User: One tyrosine on the target, a DUF2937 family protein from Alphaproteobacteria, meets both ends of my 81-residue minibinder.

Target: MLRSLHLAFALLCAALGSQLPAFHDQYLQRVGGALDEVNQQIEAMDMRAQDAGLGRYDYIRRFYDNSDSVIQGEGQAMLATLARQERLMEIEARLQDVSWYMLAVEMVFHLEPDIALNTAKNFGPAVPLSISGLAHAFFGFFFGYLIPSAIRSLFPRKEIARG

Starting binder: EDSFERQLRQQLRESEAEAEELARQLGAVAAELYEILNSGDDSPEAQARIIELMEQMIELFQQLQPVAAMIRAIRRLLAQA

Backbone model:
Amino acid sequence: MLRSLHLAFALLCAALGSQLPAFHDQYLQRVGGALDEVNQQIEAMDMRAQDAGLGRYDYIRRFYDNSDSVIQGEGQAMLATLARQERLMEIEARLQDVSWYMLAVEMVFHLEPDIALNTAKNFGPAVPLSISGLAHAFFGFFFGYLIPSAIRSLFPRKEIARG
Amino acid sequence: EDSFERQLRQQLRESEAEAEELARQLGAVAAELYEILNSGDDSPEAQARIIELMEQMIELFQQLQPVAAMIRAIRRLLAQA
């Protein structure tokens, strides 16, 4: 009975661990889509600047230099869009070439909350056909089995100390 | 004198100061984590503290990412001035 619970937990952890490469791929795909959307916004802005005979710097400056705070706010939004481009580019750069042993760490540190939530909502599990997927399944199983055993060994005195 | 450039450079200084503060906090959390790991303390209290410190490191790093992105965006825009 207790051995069956350890095995079930270990198999669950192996199943979840084996899905990390699939989650990474789907998350990265959504990051790429978000980056494409931001790039389209910036390209449209640059085209409007070009139609006005301005570079990007001078175009945004026109909004900042306006005395109307509503128009200044649009300039600040343009800068925020450029910063979002930088962030999405960094996420893509860090995750696109991540080694299998760093995958979990890099994923945790580079999760964009909105994109990660949308990835999780639409997550489609994949059969692990990669060495990374198999390695994560192995370590998920290994730690899923060991963690309950280690937790029990850390707390046996509370259950035994009644005697 | 370019008012826009002054505003961008002021925002850059503010973002750089925020990044420095976050980096200091990360260093402090990492130092405490390092001390616990080197102490050999494996009590339940130490294990709970390790988890808490790891959560703090993740949160601080995630706060740093948008600040670093703003710094890069401002620097790239100023290079086009």

What else does the binder touch?

Advisor: That tyrosine, Y57, forms a patch with the target's I60, R61 and Y64, which hold the binder's F4. The binder's second helix runs across the target's L79 to R87 and reaches V108, F109 and H110. All structures and binding changes here come from a computational model, not from measurement. Each trial is compared with the parent, the best design so far.

User: Binder F61 rests against the target's F109 and H110, while Q65 only grazes that area. Should F61S with Q65D go into affinity maturation?

Advisor: Yes; the pair is predicted to boost binding and becomes the parent. Binder S61 hydrogen-bonds to the target's F109 backbone, and D65 to H110. Short polar side chains may suit this edge, though neither change can take sole credit.

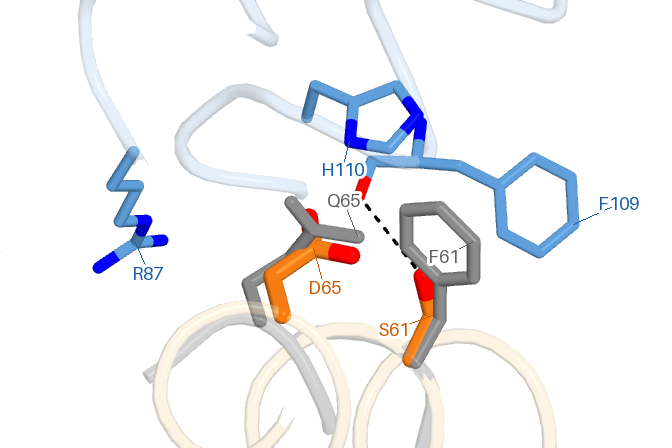
F61S and Q65D by the target's R87, F109 and H110, with old side chains gray, new ones orange and target residues blue. Only one of the repeated predictions is pictured each time, with dashes for its possible hydrogen bonds; the text counts only contacts that most of the models share.

User: Binder D65 now bonds to the target's H110, and Q80 brushes R56 and Y57. Do D65S and Q80R bring stronger binding?

Advisor: No, predicted binding weakens. Binder S65 bonds to the target's R87 instead, R80 finds no lasting partner, and the binder shifts, parting its L77 from the target's L82. Both changes make the binder more positive near target arginines, which may contribute.

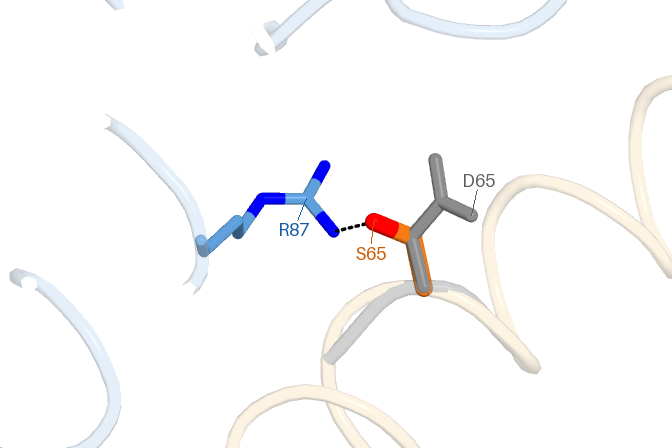
D65S beside the target's R87.

User: Binder E55 has no regular partner, and Q62 skims the target's L111. Is E55D with Q62Y better, worse or equivalent?

Advisor: Equivalent, by prediction. Binder D55 stays unengaged, while Y62 leans on the target's L111 and hydrogen-bonds to the V108 backbone. Binder D65 loses its bond to H110, so gain and loss may cancel.

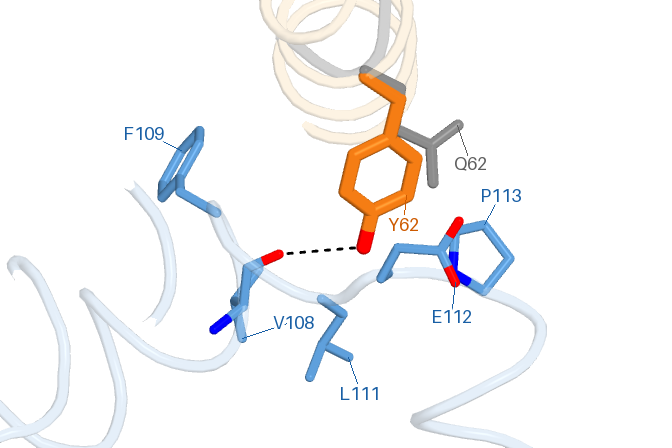
Q62Y near the target's V108, L111 and P113.

User: Binder D2 bonds to the target's Y57 and forms a salt bridge with R61, D65 holds H110, and A69 sits against E86 and R87. Should I expect D2S, D65Q and A69G to leave binding intact?

Advisor: Expect a change for the worse. Binder S2 and G69 hardly reach the target, and the binder moves, although Q65 touches the target's R87 and H110 and bonds to the F109 backbone. The lost salt bridge or glycine's tendency to loosen helices could be responsible.

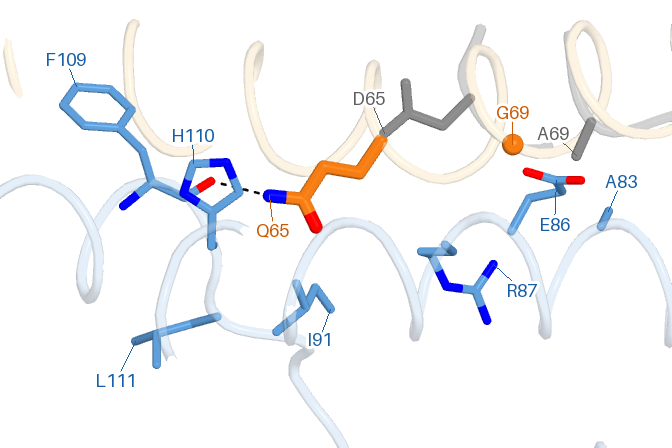
D65Q and A69G near the target's E86, R87, F109 and H110.

User: Binder D2 pairs with the target's R61, and F4 nestles among Y57, I60, R61 and Y64. Are D2H and F4L worth taking into maturation?

Advisor: No; they appear to undermine binding in the model. Binder L4 keeps the same neighbours and Q7 gains the target's Y64, but H2 has no stable contact. Losing the hold on R61 is a plausible cause.

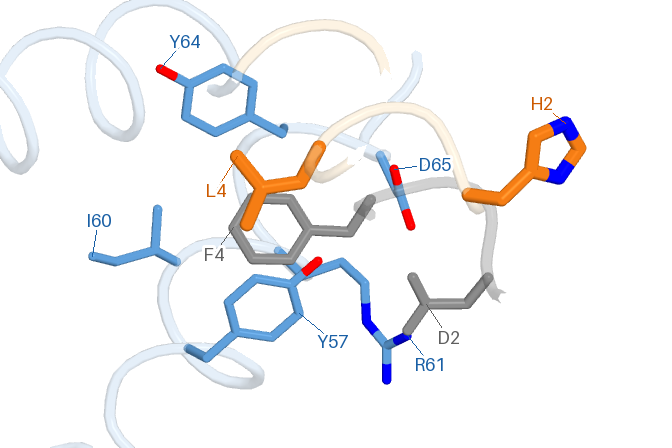
D2H and F4L by the target's Y57, I60, R61 and Y64.

User: Binder F4 occupies that patch, and R76 forms a salt bridge with the target's E86. Does F4W with R76A strengthen binding?

Advisor: No, predicted binding falls sharply. Binder W4 touches the same residues, while A76 no longer reaches the target. The missing charge pair may be costly, but tryptophan's bulk could matter too.

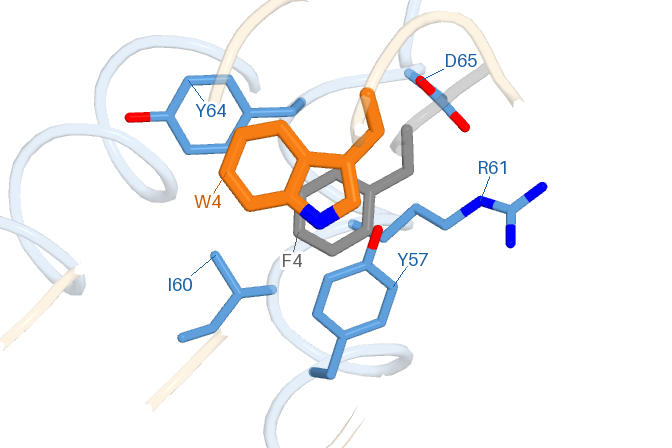
F4W among the target's Y57, I60, R61 and Y64.

User: How do F4M and D65V rate, replacing the binder's ring in the Y57 patch and its bond to the target's H110?

Advisor: As a much worse binder, computationally. Binder M4 stays in the patch and its backbone bonds to the target's own D65, while Q7 and L8 gain Y64 as the binder shifts. Binder V65 rests on the target's R87 but cannot hydrogen-bond through its side chain, and valine is a modest helix former; either may outweigh the added contacts.

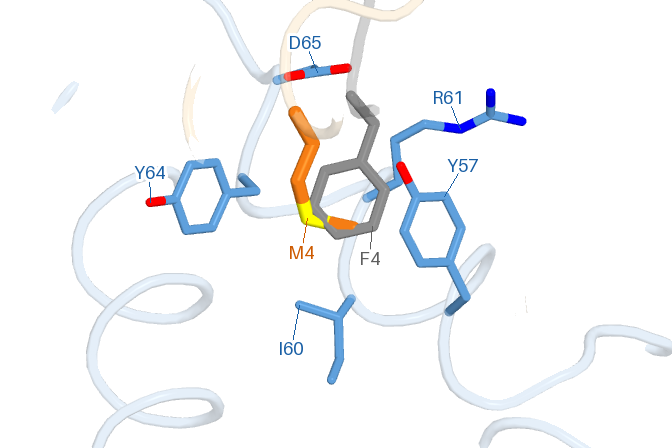
F4M beside the target's Y57, Y64 and D65.

User: Binder F4 lies in the Y57 patch, P66 against the target's R87, and A69 against E86 and R87. Would F4W, P66R and A69G alter binding?

Advisor: Yes, for the worse, the model suggests. Binder W4 keeps its neighbours, R66 lies against the target's like-charged R87, and G69 nearly loses touch. Both F4W and A69G have appeared in an earlier setback, so the blame is unclear.

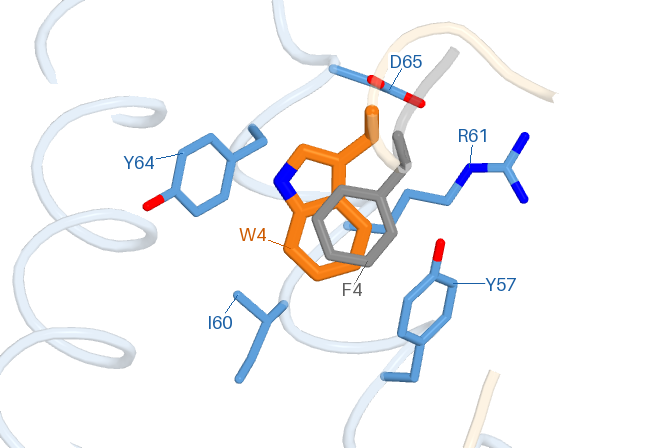
F4W against the target's Y57, I60, R61 and Y64.

User: Binder D65 bonds to the target's H110, and L78 just grazes Y57. Should D65E and L78Y go forward?

Advisor: No; they are predicted to undermine binding badly. Binder E65 keeps the H110 bond, Y78 meets the target's Y57, and F4's backbone bonds to the target's D65. However, binder S61 loses its bond to F109 and L77 leaves L82. The larger side chains may disturb the helix's seating.

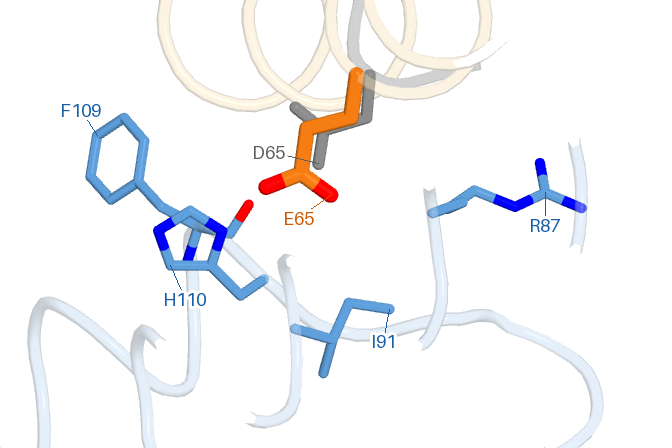
D65E near the target's R87, F109 and H110.

User: Binder M57 touches the target's F109, and L77 tucks against R56, Y57, I60 and L82. Do M57Y and L77H tighten binding?

Advisor: No, predicted binding is far weaker. The model cannot place this binder reliably, so its new contacts are unknown. A polar histidine probably suits leucine's largely hydrophobic niche poorly, though the tyrosine could also interfere.

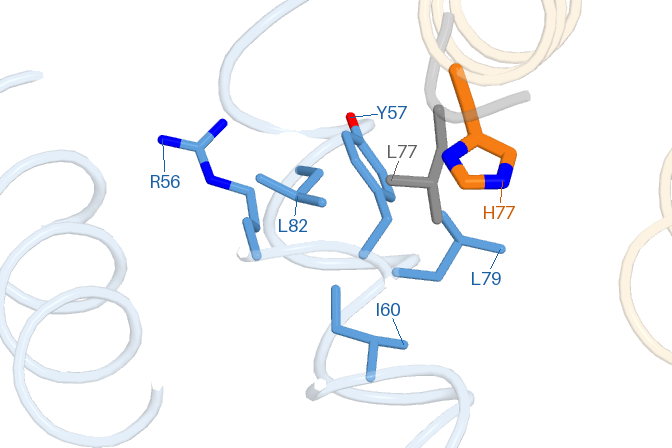
L77H with the target's R56, Y57, I60 and L82.

User: Binder D2 engages the target's Y57 and R61, and M57 meets F109. Is D2N with M57I better, worse or equivalent?

Advisor: Equivalent in the model. Binder N2 still rests on the target's R61 and I57 on F109, though S61 loses its backbone partner. Staying against R61 may be enough, even without a salt bridge.

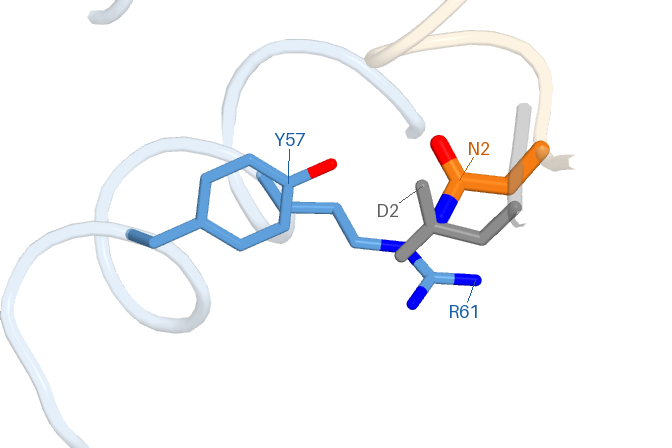
D2N beside the target's Y57 and R61.

User: Binder M57 lies on the target's F109, and R72 grips E86 through a salt bridge and a bond to its backbone. Should M57L and R72Y leave binding intact?

Advisor: Yes, predicted binding holds, although the binder repositions. Its L57 keeps the target's F109, and Y72 lies against E86 without those bonds. Surface contact may substitute for charge here.

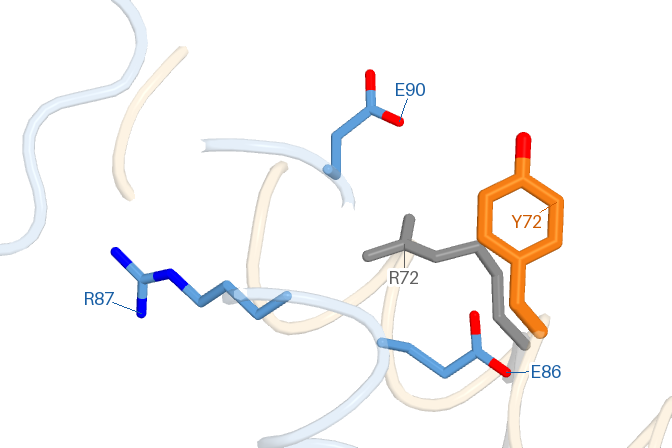
R72Y near the target's E86, R87 and E90.

User: Binder D2 holds the target's Y57 and R61, and P66 touches R87. Do D2Q and P66Y belong in the maturation round?

Advisor: No; they seem to reduce modelled binding. Binder Y66 keeps the target's R87 and adds a hydrogen bond to E112, but Q2 disengages and the binder shifts. Again, losing touch with R61 may be the cost.

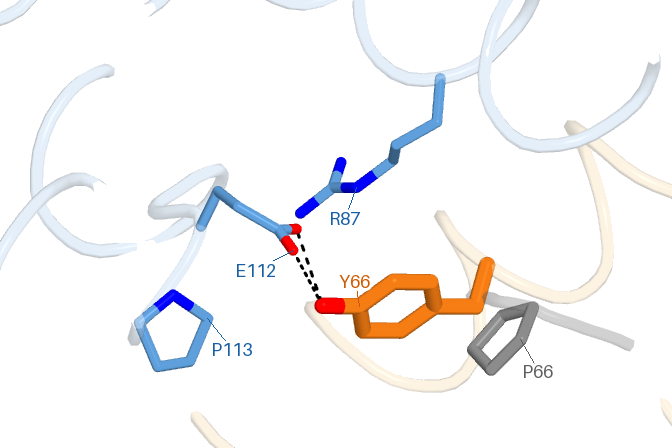
P66Y by the target's R87, E112 and P113.

User: Binder M57 contacts the target's F109, and D65 bonds to H110. Do M57K and D65N give stronger binding?

Advisor: No; predicted binding matches the parent's. Binder K57 still lies on the target's F109, presumably using its hydrocarbon stem. Binder N65 bonds to the F109 backbone, while S61 lets go of it. An aspartate-sized polar residue seems adequate without the H110 bond.

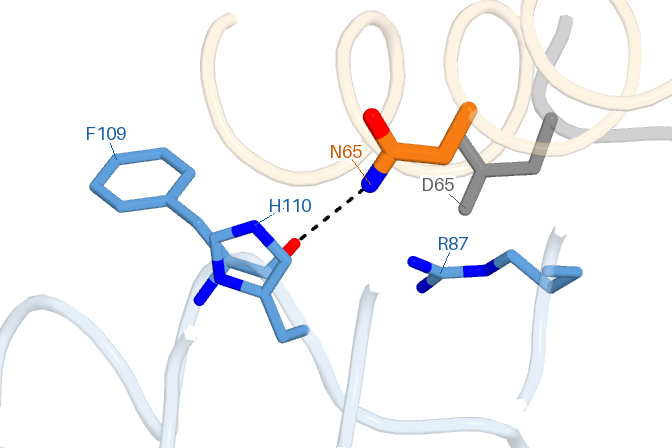
D65N near the target's R87, F109 and H110.

User: Binder S3 brushes the target's D65, F4 fills the Y57 patch, and Q47 has no fixed partner. How do S3K, F4L and Q47A compare with the parent?

Advisor: They are predicted to be equivalent. Binder K3 touches the target's D65 and bonds to the Y64 backbone, and L4 keeps the patch. Binder A47 and P44 reach the target's L154, Q7 meets Y64, and L8 meets L79. Leucine may be adequate at position 4, or these extra contacts may cover a loss.

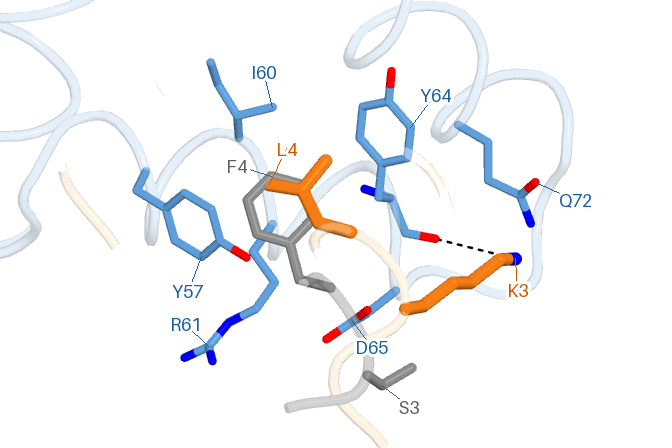
S3K and F4L by the target's Y57, Y64 and D65.

User: Binder Q62 skims the target's L111, and P66 rests on R87. Should I expect Q62W and P66L to change binding?

Advisor: Expect it to stay intact. Binder W62 reaches the target's P113 and L66 keeps R87, but S61 and D65 lose their bonds to F109 and H110. New nonpolar contact may just offset that.

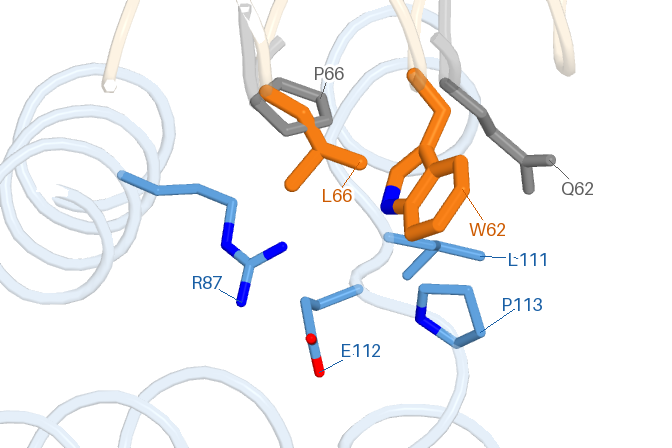
Q62W and P66L near the target's R87, L111 and P113.

User: Binder A23 and A30, in the first helix, have no lasting target contact, and Q62 grazes the target's L111. Should A23E, A30G and Q62H go into maturation?

Advisor: Yes; they are predicted to boost binding, making this the new parent. Binder H62 hydrogen-bonds to the target's V108 backbone while S61 and D65 keep their bonds, a combination tyrosine and tryptophan did not achieve. That may explain the gain, though E23 and G30, still out of contact, could act indirectly.

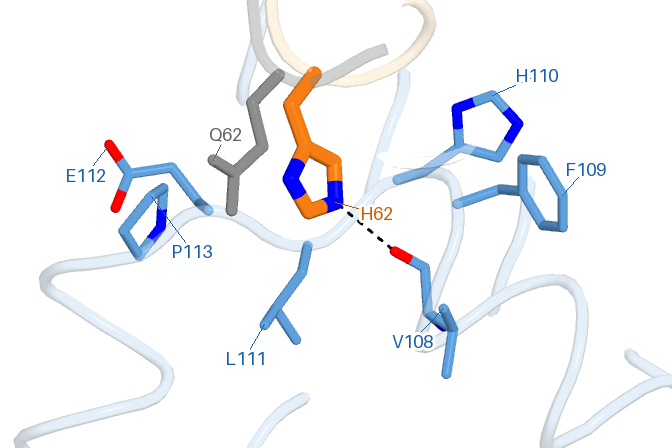
Q62H beside the target's V108, F109, H110 and L111.

User: Which design is best overall?

Advisor: That one, carrying A23E, A30G, F61S, Q62H and Q65D. It is predicted to bind far better than the start, with a confidently modelled interface.

Final binder: EDSFERQLRQQLRESEAEAEELERQLGAVGAELYEILNSGDDSPEAQARIIELMEQMIELSHQLDPVAAMIRAIRRLLAQA

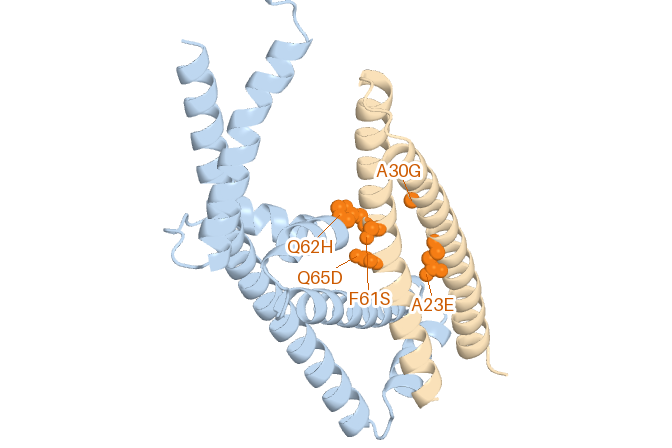
The final complex, with the target pale blue, the binder pale orange and changed side chains as orange spheres.

User: What does this target want from a binder?

Advisor: The predictions favor compact polar residues facing the target's V108 to H110: serine at binder position 61 and histidine at 62 for backbone hydrogen bonds, and aspartate at 65, which in the final model bonds to H110 and pairs with R87. Asparagine seems tolerable at 65.

They also favor a hydrophobic core of binder F4 and L77 in the Y57 patch, M70, A73 and I74 over the target's L79, L82 and A83, and I58 on V108 and F109, although only 4 and 77 are varied among these. Binder position 2 seems to need aspartate or asparagine against the target's R61, and R76 is worth keeping opposite E86. Binder position 57 accepts several non-aromatic side chains, and 72 accepts tyrosine.

The predictions argue against tryptophan or methionine at binder position 4, glycine at 69, histidine at 77, and serine, glutamine, valine or glutamate at 65. Each comes with other changes, so these warnings are inferences.